# Designing a minibinder against a Prevotella monooxygenase

The surface this binder covers is mostly helical, with an arginine reaching in from a strand. It mixes nonpolar side chains with polar and charged ones, and it belongs to an antibiotic biosynthesis monooxygenase from an unclassified Prevotella.

Target sequence: MIRLNCFFTLADEEKKKAFVSLAQELVEKSRTDAGCIAYDILFSCTNPLAGMICETWQDQASLDLHAHAEHFTRLVPQIKALTVEGMKRDDFLF

Starting binder, 83 residues: RRYLSDEEYERFVAGARSDEEAGRRYEALRRLPLSEDQRRLALLFMFEIIFMGYSEEQLARRFGPEDAAEFARIDRAVERALQ

Predicted complex (target, then binder):
Amino acid sequence: MIRLNCFFTLADEEKKKAFVSLAQELVEKSRTDAGCIAYDILFSCTNPLAGMICETWQDQASLDLHAHAEHFTRLVPQIKALTVEGMKRDDFLF
Amino acid sequence: RRYLSDEEYERFVAGARSDEEAGRRYEALRRLPLSEDQRRLALLFMFEIIFMGYSEEQLARRFGPEDAAEFARIDRAVERALQ
């Protein structure tokens, strides 16, 4: 299985409001992708503008298909654009 | 199409244009004298690097060394156009 932790920071509360709207749809739709074990977006309790997209995928093939999904290609670019410097991804194989 | 279906291509283009970095790269890519297959290959690699965080090495393992070398050549031309 593959765990992804994708860290991000938002500039202000206005950016966060827009981000959360898109993120709710991304989470809901990504959880139905084949091979998705877990998918959520979490905010830090010590910095409410910092957060992490946490994902668990069955295998690399499932993750590759997710990258081509309609909701990914529509929502992830807009989500990245709302961040200060994009996502910093840590991958874990287990 | 070889790399992206027409539907996927349109989604990748729209996604790239919604992001400042990817949009600038896509507009530079669009102006290069490339075949349709070359443009789709470059857009695919660029999109997956920027939005999925794949390395060029990971994509080379997935698509093969010839496709990776082709992307690297196109990407250098894009970089020159953006300087």
């Amino acid at each position: 299985m593959i765990r992804l932790n994708c860290f991000f920071t938002l500039a202000d509360e206005e950016k966060k409001k827009a981000f959360v709207s898109l993120a709710q749809e991304l989470v809901e739709k990504s959880r139905t992708d084949a091979g998705c074990i877990a998918y959520d977006i979490l905010f830090s309790c010590t910095n409410p503008l910092a957060g992490m997209i946490c994902e668990t995928w069955q295998d690399q093939a499932s993750l590759d298909l997710h990258a081509h999904a309609e909701h990914f290609t529509r929502l992830v670019p807009q989500i990245k654009a709302l961040t200060v410097e994009g996502m910093k991804r840590d991958d874990f194989l287990f | 199409r070889r790399y992206l279906s027409d539907e996927e291509y349109e989604r990748f283009v729209a996604g790239a244009r919604s992001d400042e970095e990817a949009g600038r790269r896509y507009e530079a890519l669009r102006r290069l004298p490339l075949s349709e297959d070359q443009r789709r290959l470059a857009l695919l690699f660029m999109f997956e690097i920027i939005f999925m965080g794949y390395s060029e090495e990971q994509l080379a393992r997935r698509f093969g060394p010839e496709d990776a070398a082709e992307f690297a050549r196109i990407d250098r031309a894009v970089e020159r156009a953006l300087q």

Binding has not been measured; every structure and outcome here is a computed prediction. Each trial makes its substitutions in the binder and is compared with the running best, which at first is the starting design.

## Trial 1: methionine in place of Ile50

Problem: Explain what methionine in place of Ile50 does to predicted binding.

Solution: It leaves predicted binding about unchanged. Ile50, in helix 3, rests against the target's Lys80, which methionine only grazes. The binder's Glu21 also loses its salt bridge to Lys80, and its Phe51 leaves the target's Val76, apparently at little cost. Isoleucine stays.

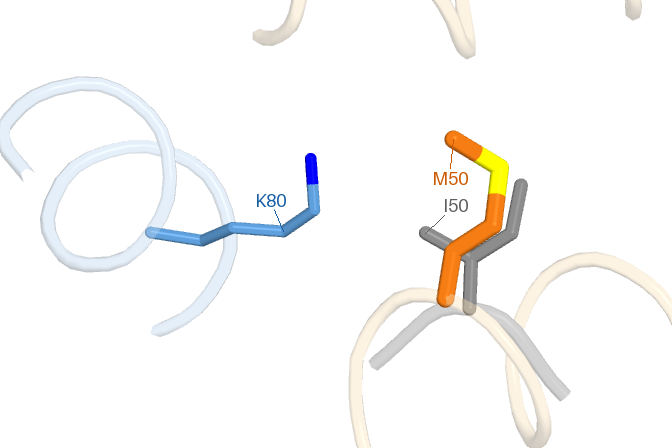
Methionine in place of Ile50 near the target's Lys80, with the old side chain gray, the new one orange and target residues blue. Here and below, any dashes link polar atoms that lie close in one sampled model; some don't hold up in repeat predictions, and the text doesn't count them.

## Trial 2: tyrosine in place of Glu8

Problem: Say whether tyrosine in place of Glu8 is expected to hurt or help binding.

Solution: It is expected to hurt badly. Glu8, in helix 1, hydrogen-bonds to the target's His68. With tyrosine, the binder cannot be placed reliably, so there are no new contacts to interpret. A bulky ring may be a poor replacement for that carboxylate. Glutamate stays.

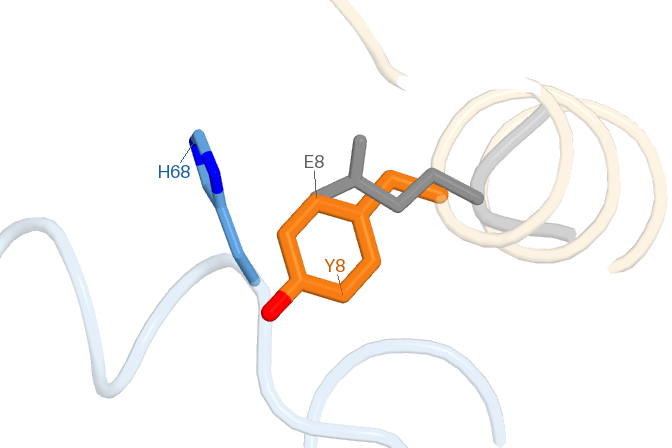
Tyrosine in place of Glu8, with the target's His68.

## Trial 3: alanine in place of Ser18

Problem: Describe the change in predicted affinity with alanine in place of Ser18.

Solution: Predicted affinity rises. Serine, at the end of helix 1, brushes the target's Pro77, and alanine brushes Ala81 as well. Such faint contacts explain little, though alanine may suit both the helix and these nonpolar neighbors. This becomes the running best.

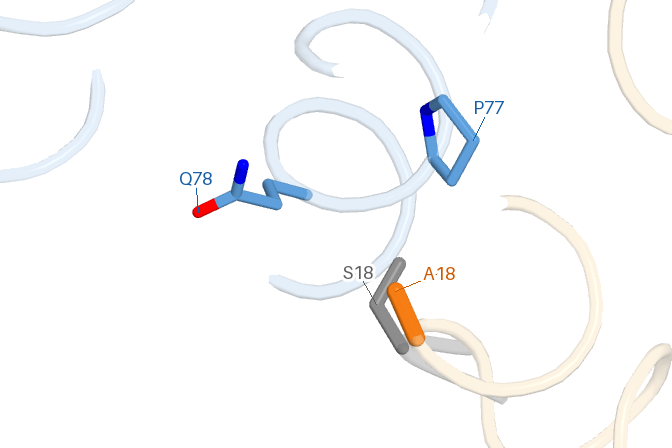
Alanine in place of Ser18, with the target's Pro77 and Gln78.

## Trial 4: asparagine in place of Arg11, tryptophan in place of Phe47

Problem: Would a variant with asparagine in place of Arg11 and tryptophan in place of Phe47 bind more weakly than the running best, or more strongly?

Solution: More strongly, by prediction. In helix 1, Arg11 reaches the target's His68 backbone, Glu70 and Thr73, whereas asparagine keeps only Thr73. In helix 3, tryptophan retains phenylalanine's packing with the target's Phe72 and Thr73, loses Pro77, and hydrogen-bonds to the Ala67 backbone. The binder's Tyr54 also switches a hydrogen bond from the target's Asp64 to Arg89. This trial cannot divide the credit, and both substitutions are carried forward.

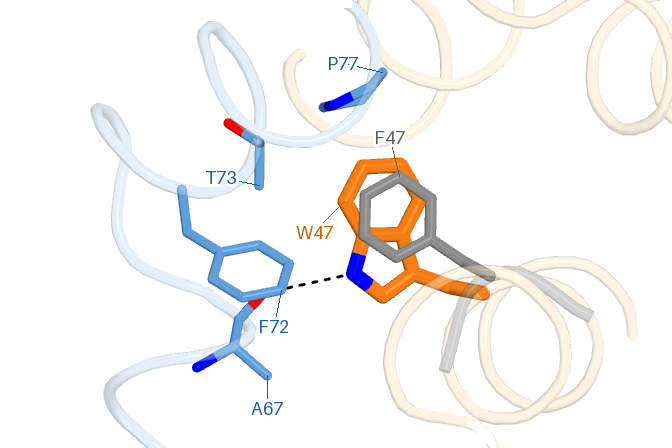
Tryptophan in place of Phe47, with the target's Ala67, Phe72, Thr73 and Pro77.

## Trial 5: phenylalanine in place of Trp47, arginine in place of Ile49

Problem: Classify the predicted effect of phenylalanine in place of Trp47 with arginine in place of Ile49: enhancing, neutral or detrimental?

Solution: Detrimental, as modelled. Phenylalanine regains the target's Pro77 but cannot hydrogen-bond to Ala67. Position 49, also in helix 3, makes no lasting target contact with either side chain. The contacts point toward position 47, but arginine could affect the binder's fold. Neither is kept.

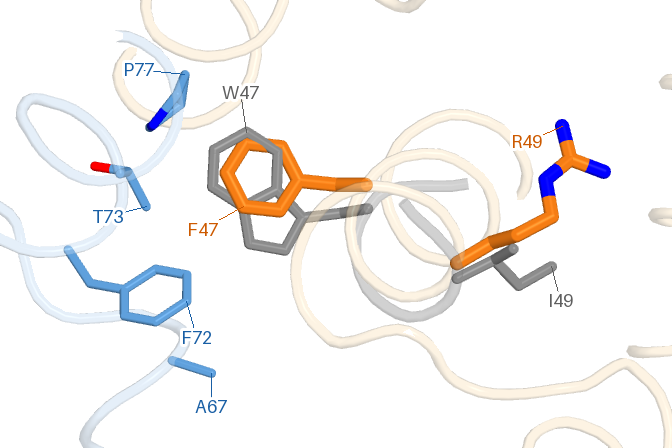
Phenylalanine in place of Trp47 and arginine in place of Ile49, with the target's Ala67, Phe72, Thr73 and Pro77.

## Trial 6: methionine in place of Glu48

Problem: Explain what methionine in place of Glu48 does to modelled binding.

Solution: It greatly impairs modelled binding. Glu48, in helix 3, hydrogen-bonds to the target's His68, while methionine finds no stable partner. The binder's Glu8 and Trp47 lose their hydrogen bonds to His68 and Ala67 too, despite gains around Lys80. Glu48 seems to organize this polar patch, and it stays.

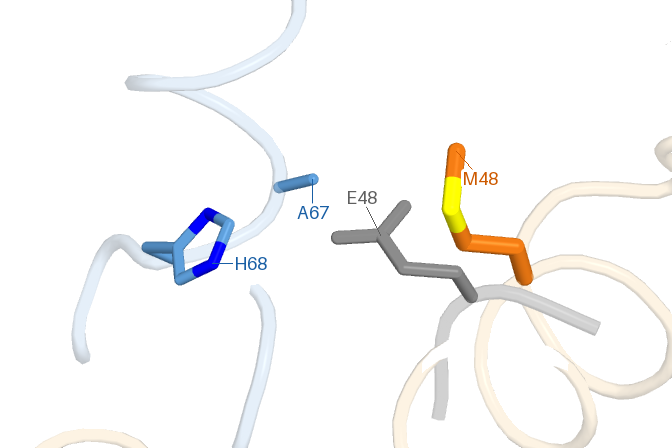
Methionine in place of Glu48, with the target's Ala67 and His68.

## Trial 7: glutamate in place of Tyr54

Problem: Say whether glutamate in place of Tyr54 is predicted to hurt or help.

Solution: It is predicted to hurt. From the loop after helix 3, Tyr54 hydrogen-bonds to the target's Gln60 and Arg89 and lies against the latter. Glutamate offers just a salt bridge to Arg89, and the binder's Glu48 now sits near the target's like-charged Asp64. Charge pairing apparently cannot replace the ring and hydroxyl. Tyrosine stays.

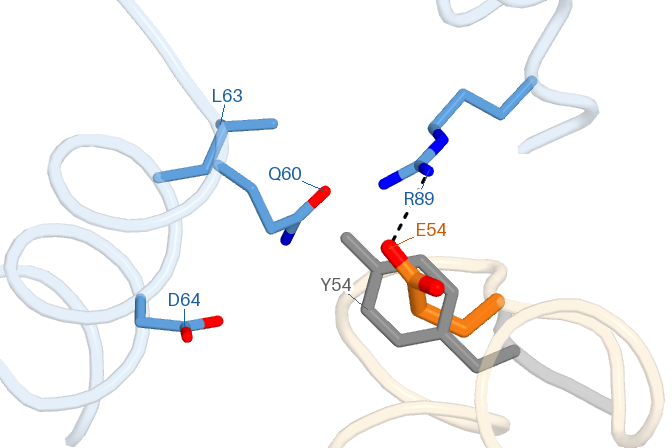
Glutamate in place of Tyr54, with the target's Gln60, Leu63, Asp64 and Arg89.

## Trial 8: glycine in place of Asp19

Problem: Describe the change in computed affinity with glycine in place of Asp19.

Solution: Computed affinity falls. Asp19, in the loop between helices 1 and 2, forms a salt bridge with the target's Lys80. Glycine merely skims Pro77 and may loosen the loop. A new backbone hydrogen bond from the binder's Ile50 to Lys80 seems not to compensate. Aspartate stays.

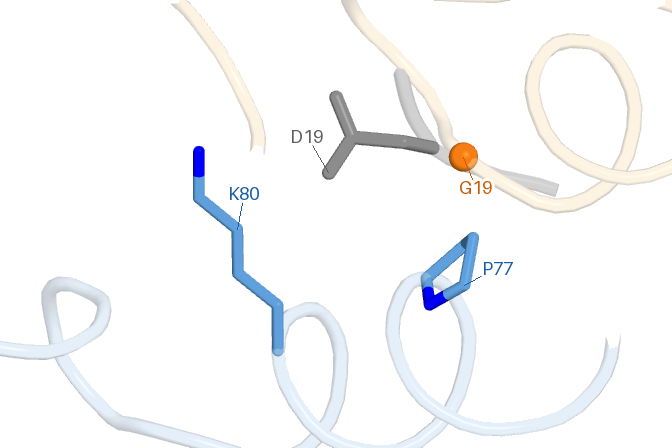
Glycine in place of Asp19, with the target's Pro77 and Lys80.

## Trial 9: phenylalanine in place of Trp47

Problem: With phenylalanine in place of Trp47 and nothing else changed, would binding be weaker or stronger?

Solution: Weaker, the prediction says. Phenylalanine again picks up the target's Pro77 and forfeits the hydrogen bond to Ala67, and the binder's Tyr54 loses its bond to Arg89. This isolates a benefit from tryptophan, plausibly because its ring NH can donate a hydrogen bond. Trp47 stays.

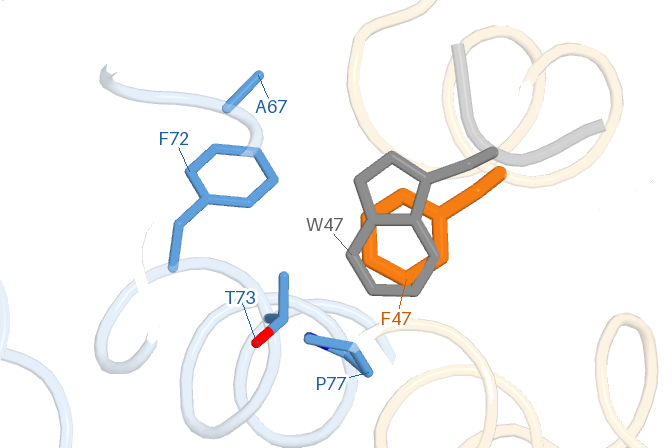
Phenylalanine in place of Trp47, with the target's Ala67, Phe72, Thr73 and Pro77.

## Trial 10: arginine in place of Asn11, methionine in place of Ile50

Problem: Is arginine in place of Asn11 with methionine in place of Ile50 enhancing, neutral or detrimental?

Solution: Strongly detrimental to predicted affinity. Arginine recovers the target's His68 backbone and Glu70, while position 50 scarcely meets Lys80 either way, so the contacts do not explain the drop. Methionine's earlier neutrality casts suspicion on arginine, but that was in a different design. Neither is kept.

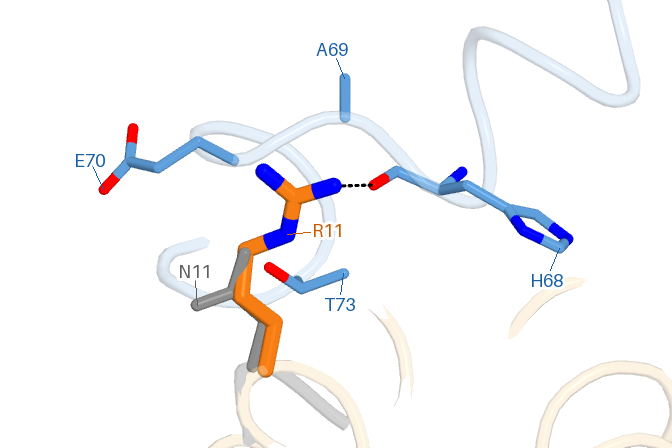
Arginine in place of Asn11, with the target's His68, Ala69, Glu70 and Thr73.

## Trial 11: threonine in place of Phe51

Problem: Explain what threonine in place of Phe51 is expected to do to binding.

Solution: It is expected to impair binding severely. From helix 3, Phe51 spans the target's Phe72, Pro77 and Lys80, whereas threonine reaches only Phe72. The binder's Tyr54 also lets go of Arg89. A small polar side chain probably leaves this largely nonpolar patch underfilled. Phenylalanine stays.

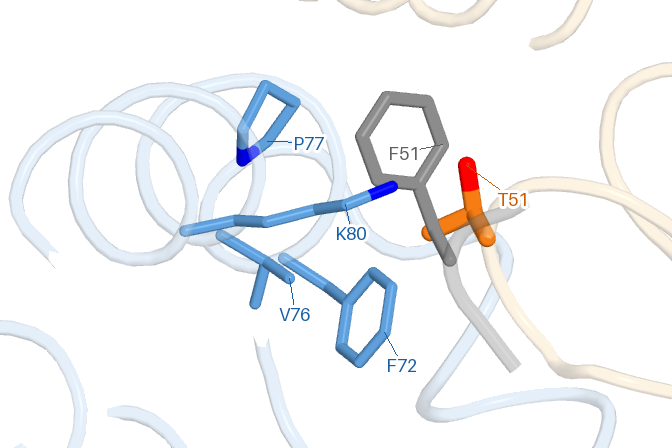
Threonine in place of Phe51, with the target's Phe72, Val76, Pro77 and Lys80.

## Trial 12: tyrosine in place of Phe51

Problem: Say whether tyrosine in place of Phe51 hurts or helps predicted binding.

Solution: Neither; predicted binding is about the same. Tyrosine keeps the ring's contacts and adds the target's Val76. The binder's Tyr54 again leaves Arg89, which suggests that threonine's larger problem is the missing ring. With no clear gain, Phe51 stays.

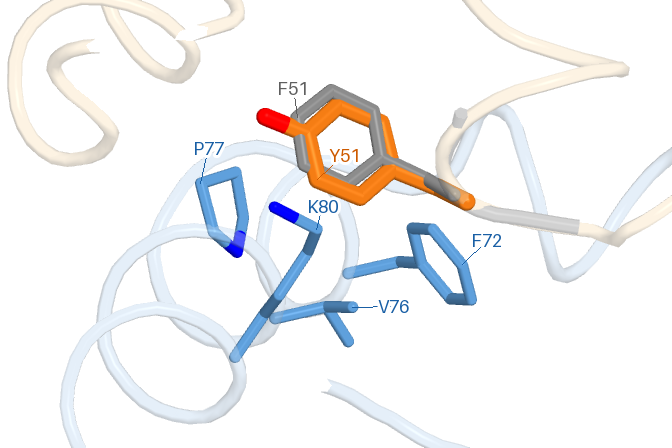
Tyrosine in place of Phe51, with the target's Phe72, Val76, Pro77 and Lys80.

## Trial 13: proline in place of Leu4, tyrosine in place of Arg62

Problem: Describe the change in predicted affinity with proline in place of Leu4 and tyrosine in place of Arg62.

Solution: Predicted affinity falls steeply. In the running best, Leu4, in a loop, lightly touches the target's His68, and Arg62, in helix 4, forms a salt bridge with the target's Asp64. The variant yields no trustworthy complex, and either substitution could be responsible. Both are dropped.

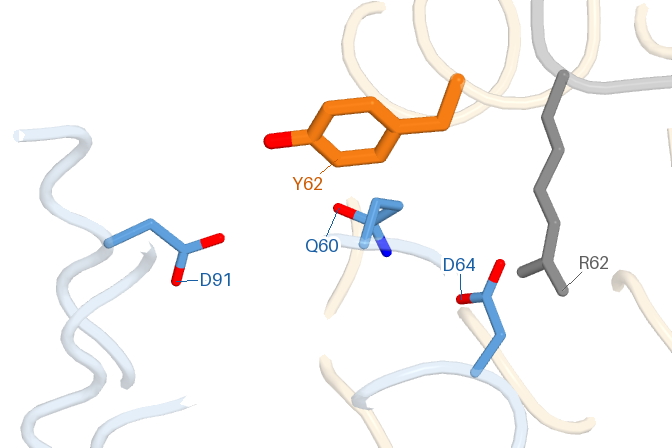
Tyrosine in place of Arg62, with the target's Gln60, Asp64 and Asp91.

## Trial 14: tyrosine in place of Arg62

Problem: Would tyrosine in place of Arg62, on its own, give weaker or stronger binding than the running best?

Solution: Much weaker, as computed. Uncharged tyrosine gives up the target's Asp64 and only grazes Gln60. The binder's Trp47, Phe51 and Tyr54 also lose contacts, so the salt bridge may help seat the whole binder. This substitution suffices for a large loss, leaving proline's effect unknown. Arginine stays.

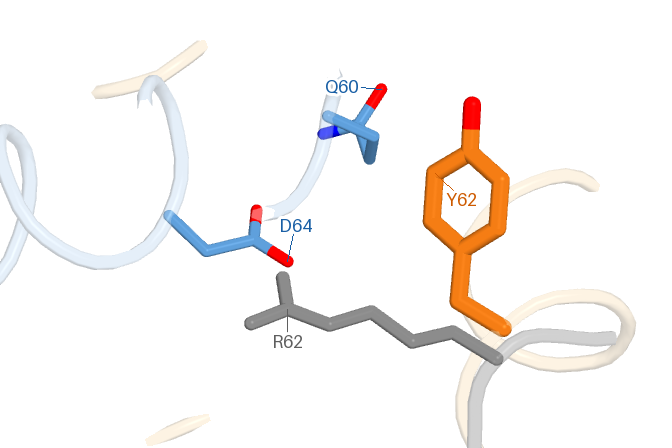
Tyrosine in place of Arg62, with the target's Gln60 and Asp64.

## Trial 15: phenylalanine in place of Ile50

Problem: Classify phenylalanine in place of Ile50: enhancing, neutral or detrimental?

Solution: Detrimental to predicted affinity. Both side chains make only glancing contact with the target's Lys80, which leaves the result unexplained. Perhaps a rigid ring fits less easily here than isoleucine or flexible methionine. Isoleucine stays.

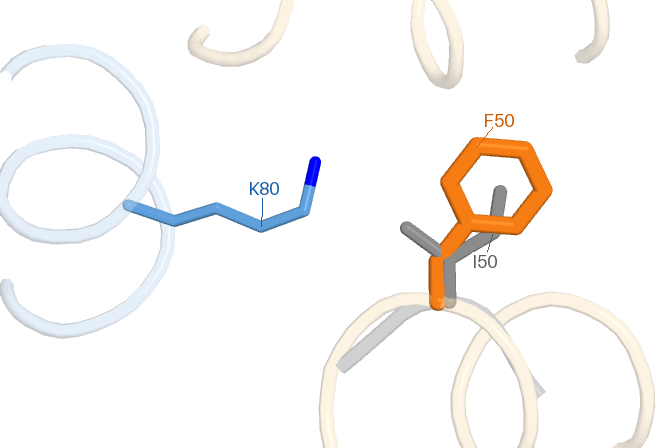
Phenylalanine in place of Ile50, with the target's Lys80.

## Trial 16: arginine in place of Asn11, asparagine in place of Asp19

Problem: Explain what arginine in place of Asn11 with asparagine in place of Asp19 does to computed binding.

Solution: The pair impairs computed binding. Arginine again reaches the target's His68 backbone and Glu70, but the binder's Glu48 loses its hydrogen bond to His68. Asn19 trades the salt bridge with the target's Lys80 for packing and a backbone hydrogen bond at Pro77. Either loss could matter, and neither substitution is kept.

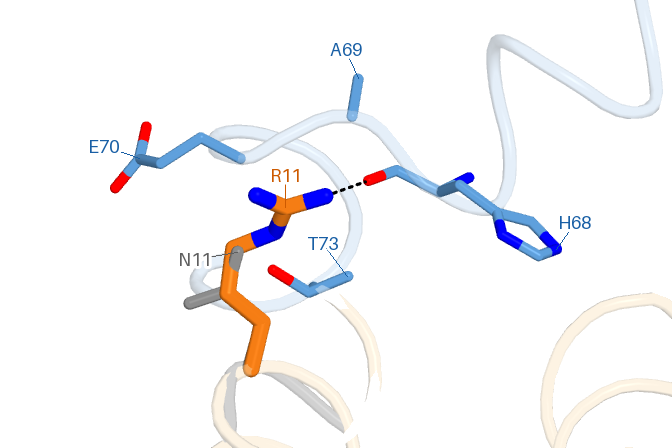
Arginine in place of Asn11, with the target's His68, Ala69, Glu70 and Thr73.

## Trial 17: histidine in place of Glu48

Problem: Say whether histidine in place of Glu48 is expected to hurt or help.

Solution: It is expected to hurt. Histidine leans on the target's His68 without making glutamate's hydrogen bond, and the binder's Tyr54 moves from Arg89 to Asp64. Staying in touch with His68 may be why it costs less than methionine. Glutamate stays.

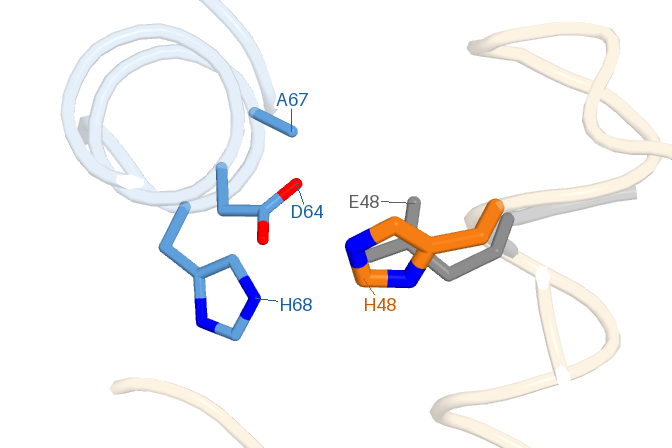
Histidine in place of Glu48, with the target's Asp64, Ala67 and His68.

## Trial 18: leucine in place of Tyr54

Problem: Describe the change in modelled affinity with leucine in place of Tyr54.

Solution: Modelled affinity drops sharply. Leucine cannot make tyrosine's hydrogen bonds to the target's Gln60 and Arg89, and hardly reaches Arg89 at all. Since glutamate keeps a polar link and costs less, this site appears to need polarity as well as reach. Tyrosine stays.

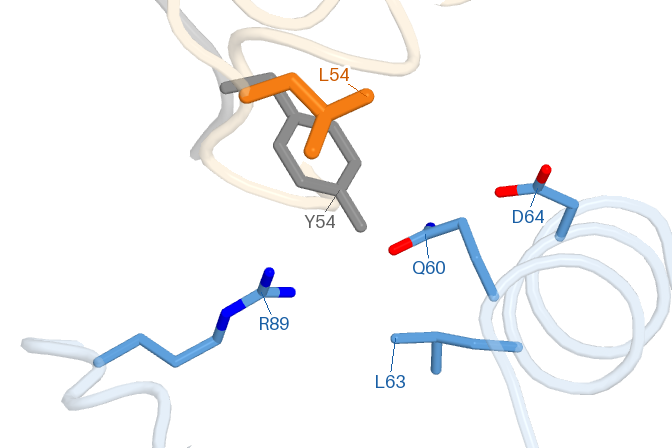
Leucine in place of Tyr54, with the target's Gln60, Leu63, Asp64 and Arg89.

## Trial 19: proline in place of Glu20

Problem: Would a variant with proline in place of Glu20 bind more weakly than the running best, or more strongly?

Solution: More strongly, by prediction. Glu20, at the start of helix 2, has no persistent target contact, and proline just brushes the target's Ala81. However, the binder's Asp19 now nestles against Pro77 and Lys80, and its Glu21 gains a salt bridge to Lys80. Proline often suits a helix's first turn and may steady these neighbors. It is carried forward.

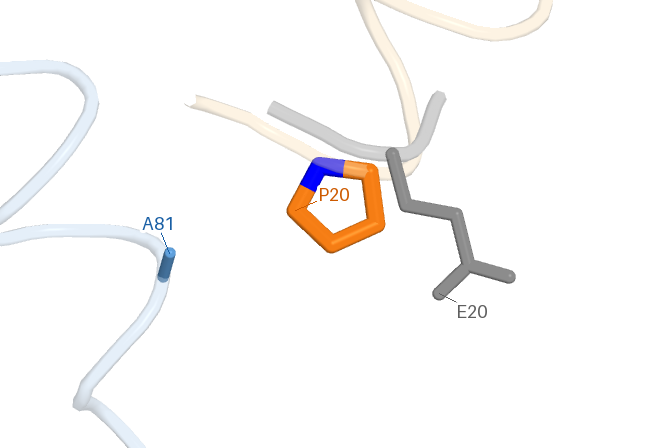
Proline in place of Glu20, with the target's Ala81.

## The overall best design

The design from trial 19 is the overall best, with a confidently modelled interface and predicted binding far better than at the start. It has asparagine in place of Arg11, alanine in place of Ser18, proline in place of Glu20 and tryptophan in place of Phe47.

Final sequence: RRYLSDEEYENFVAGARADPEAGRRYEALRRLPLSEDQRRLALLFMWEIIFMGYSEEQLARRFGPEDAAEFARIDRAVERALQ

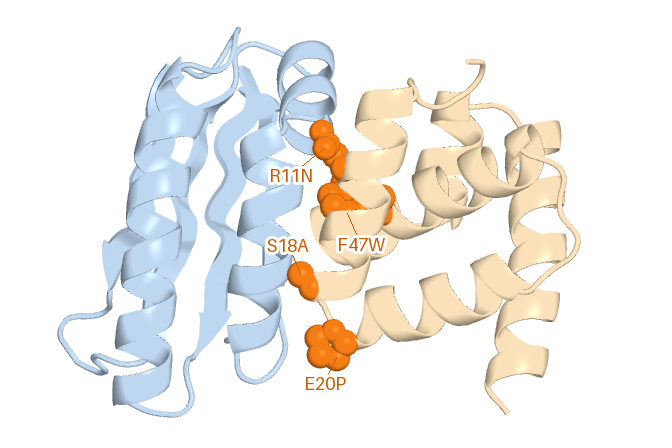
The final complex, with the target pale blue, the binder pale orange and side chains that differ from the start as orange spheres.

## What this target wants from a binder

The predictions favor aromatic side chains over the target's Phe72, Thr73 and Pro77: tryptophan at binder position 47, which also hydrogen-bonds to the Ala67 backbone, and phenylalanine or tyrosine at 51. The binder's Phe12 and Met52 add packing, though neither is varied here.

Around that center, they favor matched polar partners. The binder's Glu8 and Glu48 meet the target's His68, its Arg62 meets Asp64, and its Tyr54 bridges Gln60 and Arg89. Its Asp19 and Glu21 pair with the target's Lys80, with alanine at binder position 18 and proline at 20 apparently supporting that edge.

The predictions argue against removing the ring at binder position 51, adding one at 50, or giving up the polar partners at 8, 19, 48, 54 and 62. They also lean toward asparagine over arginine at 11, although that substitution is never tested alone and arginine touches more of the target.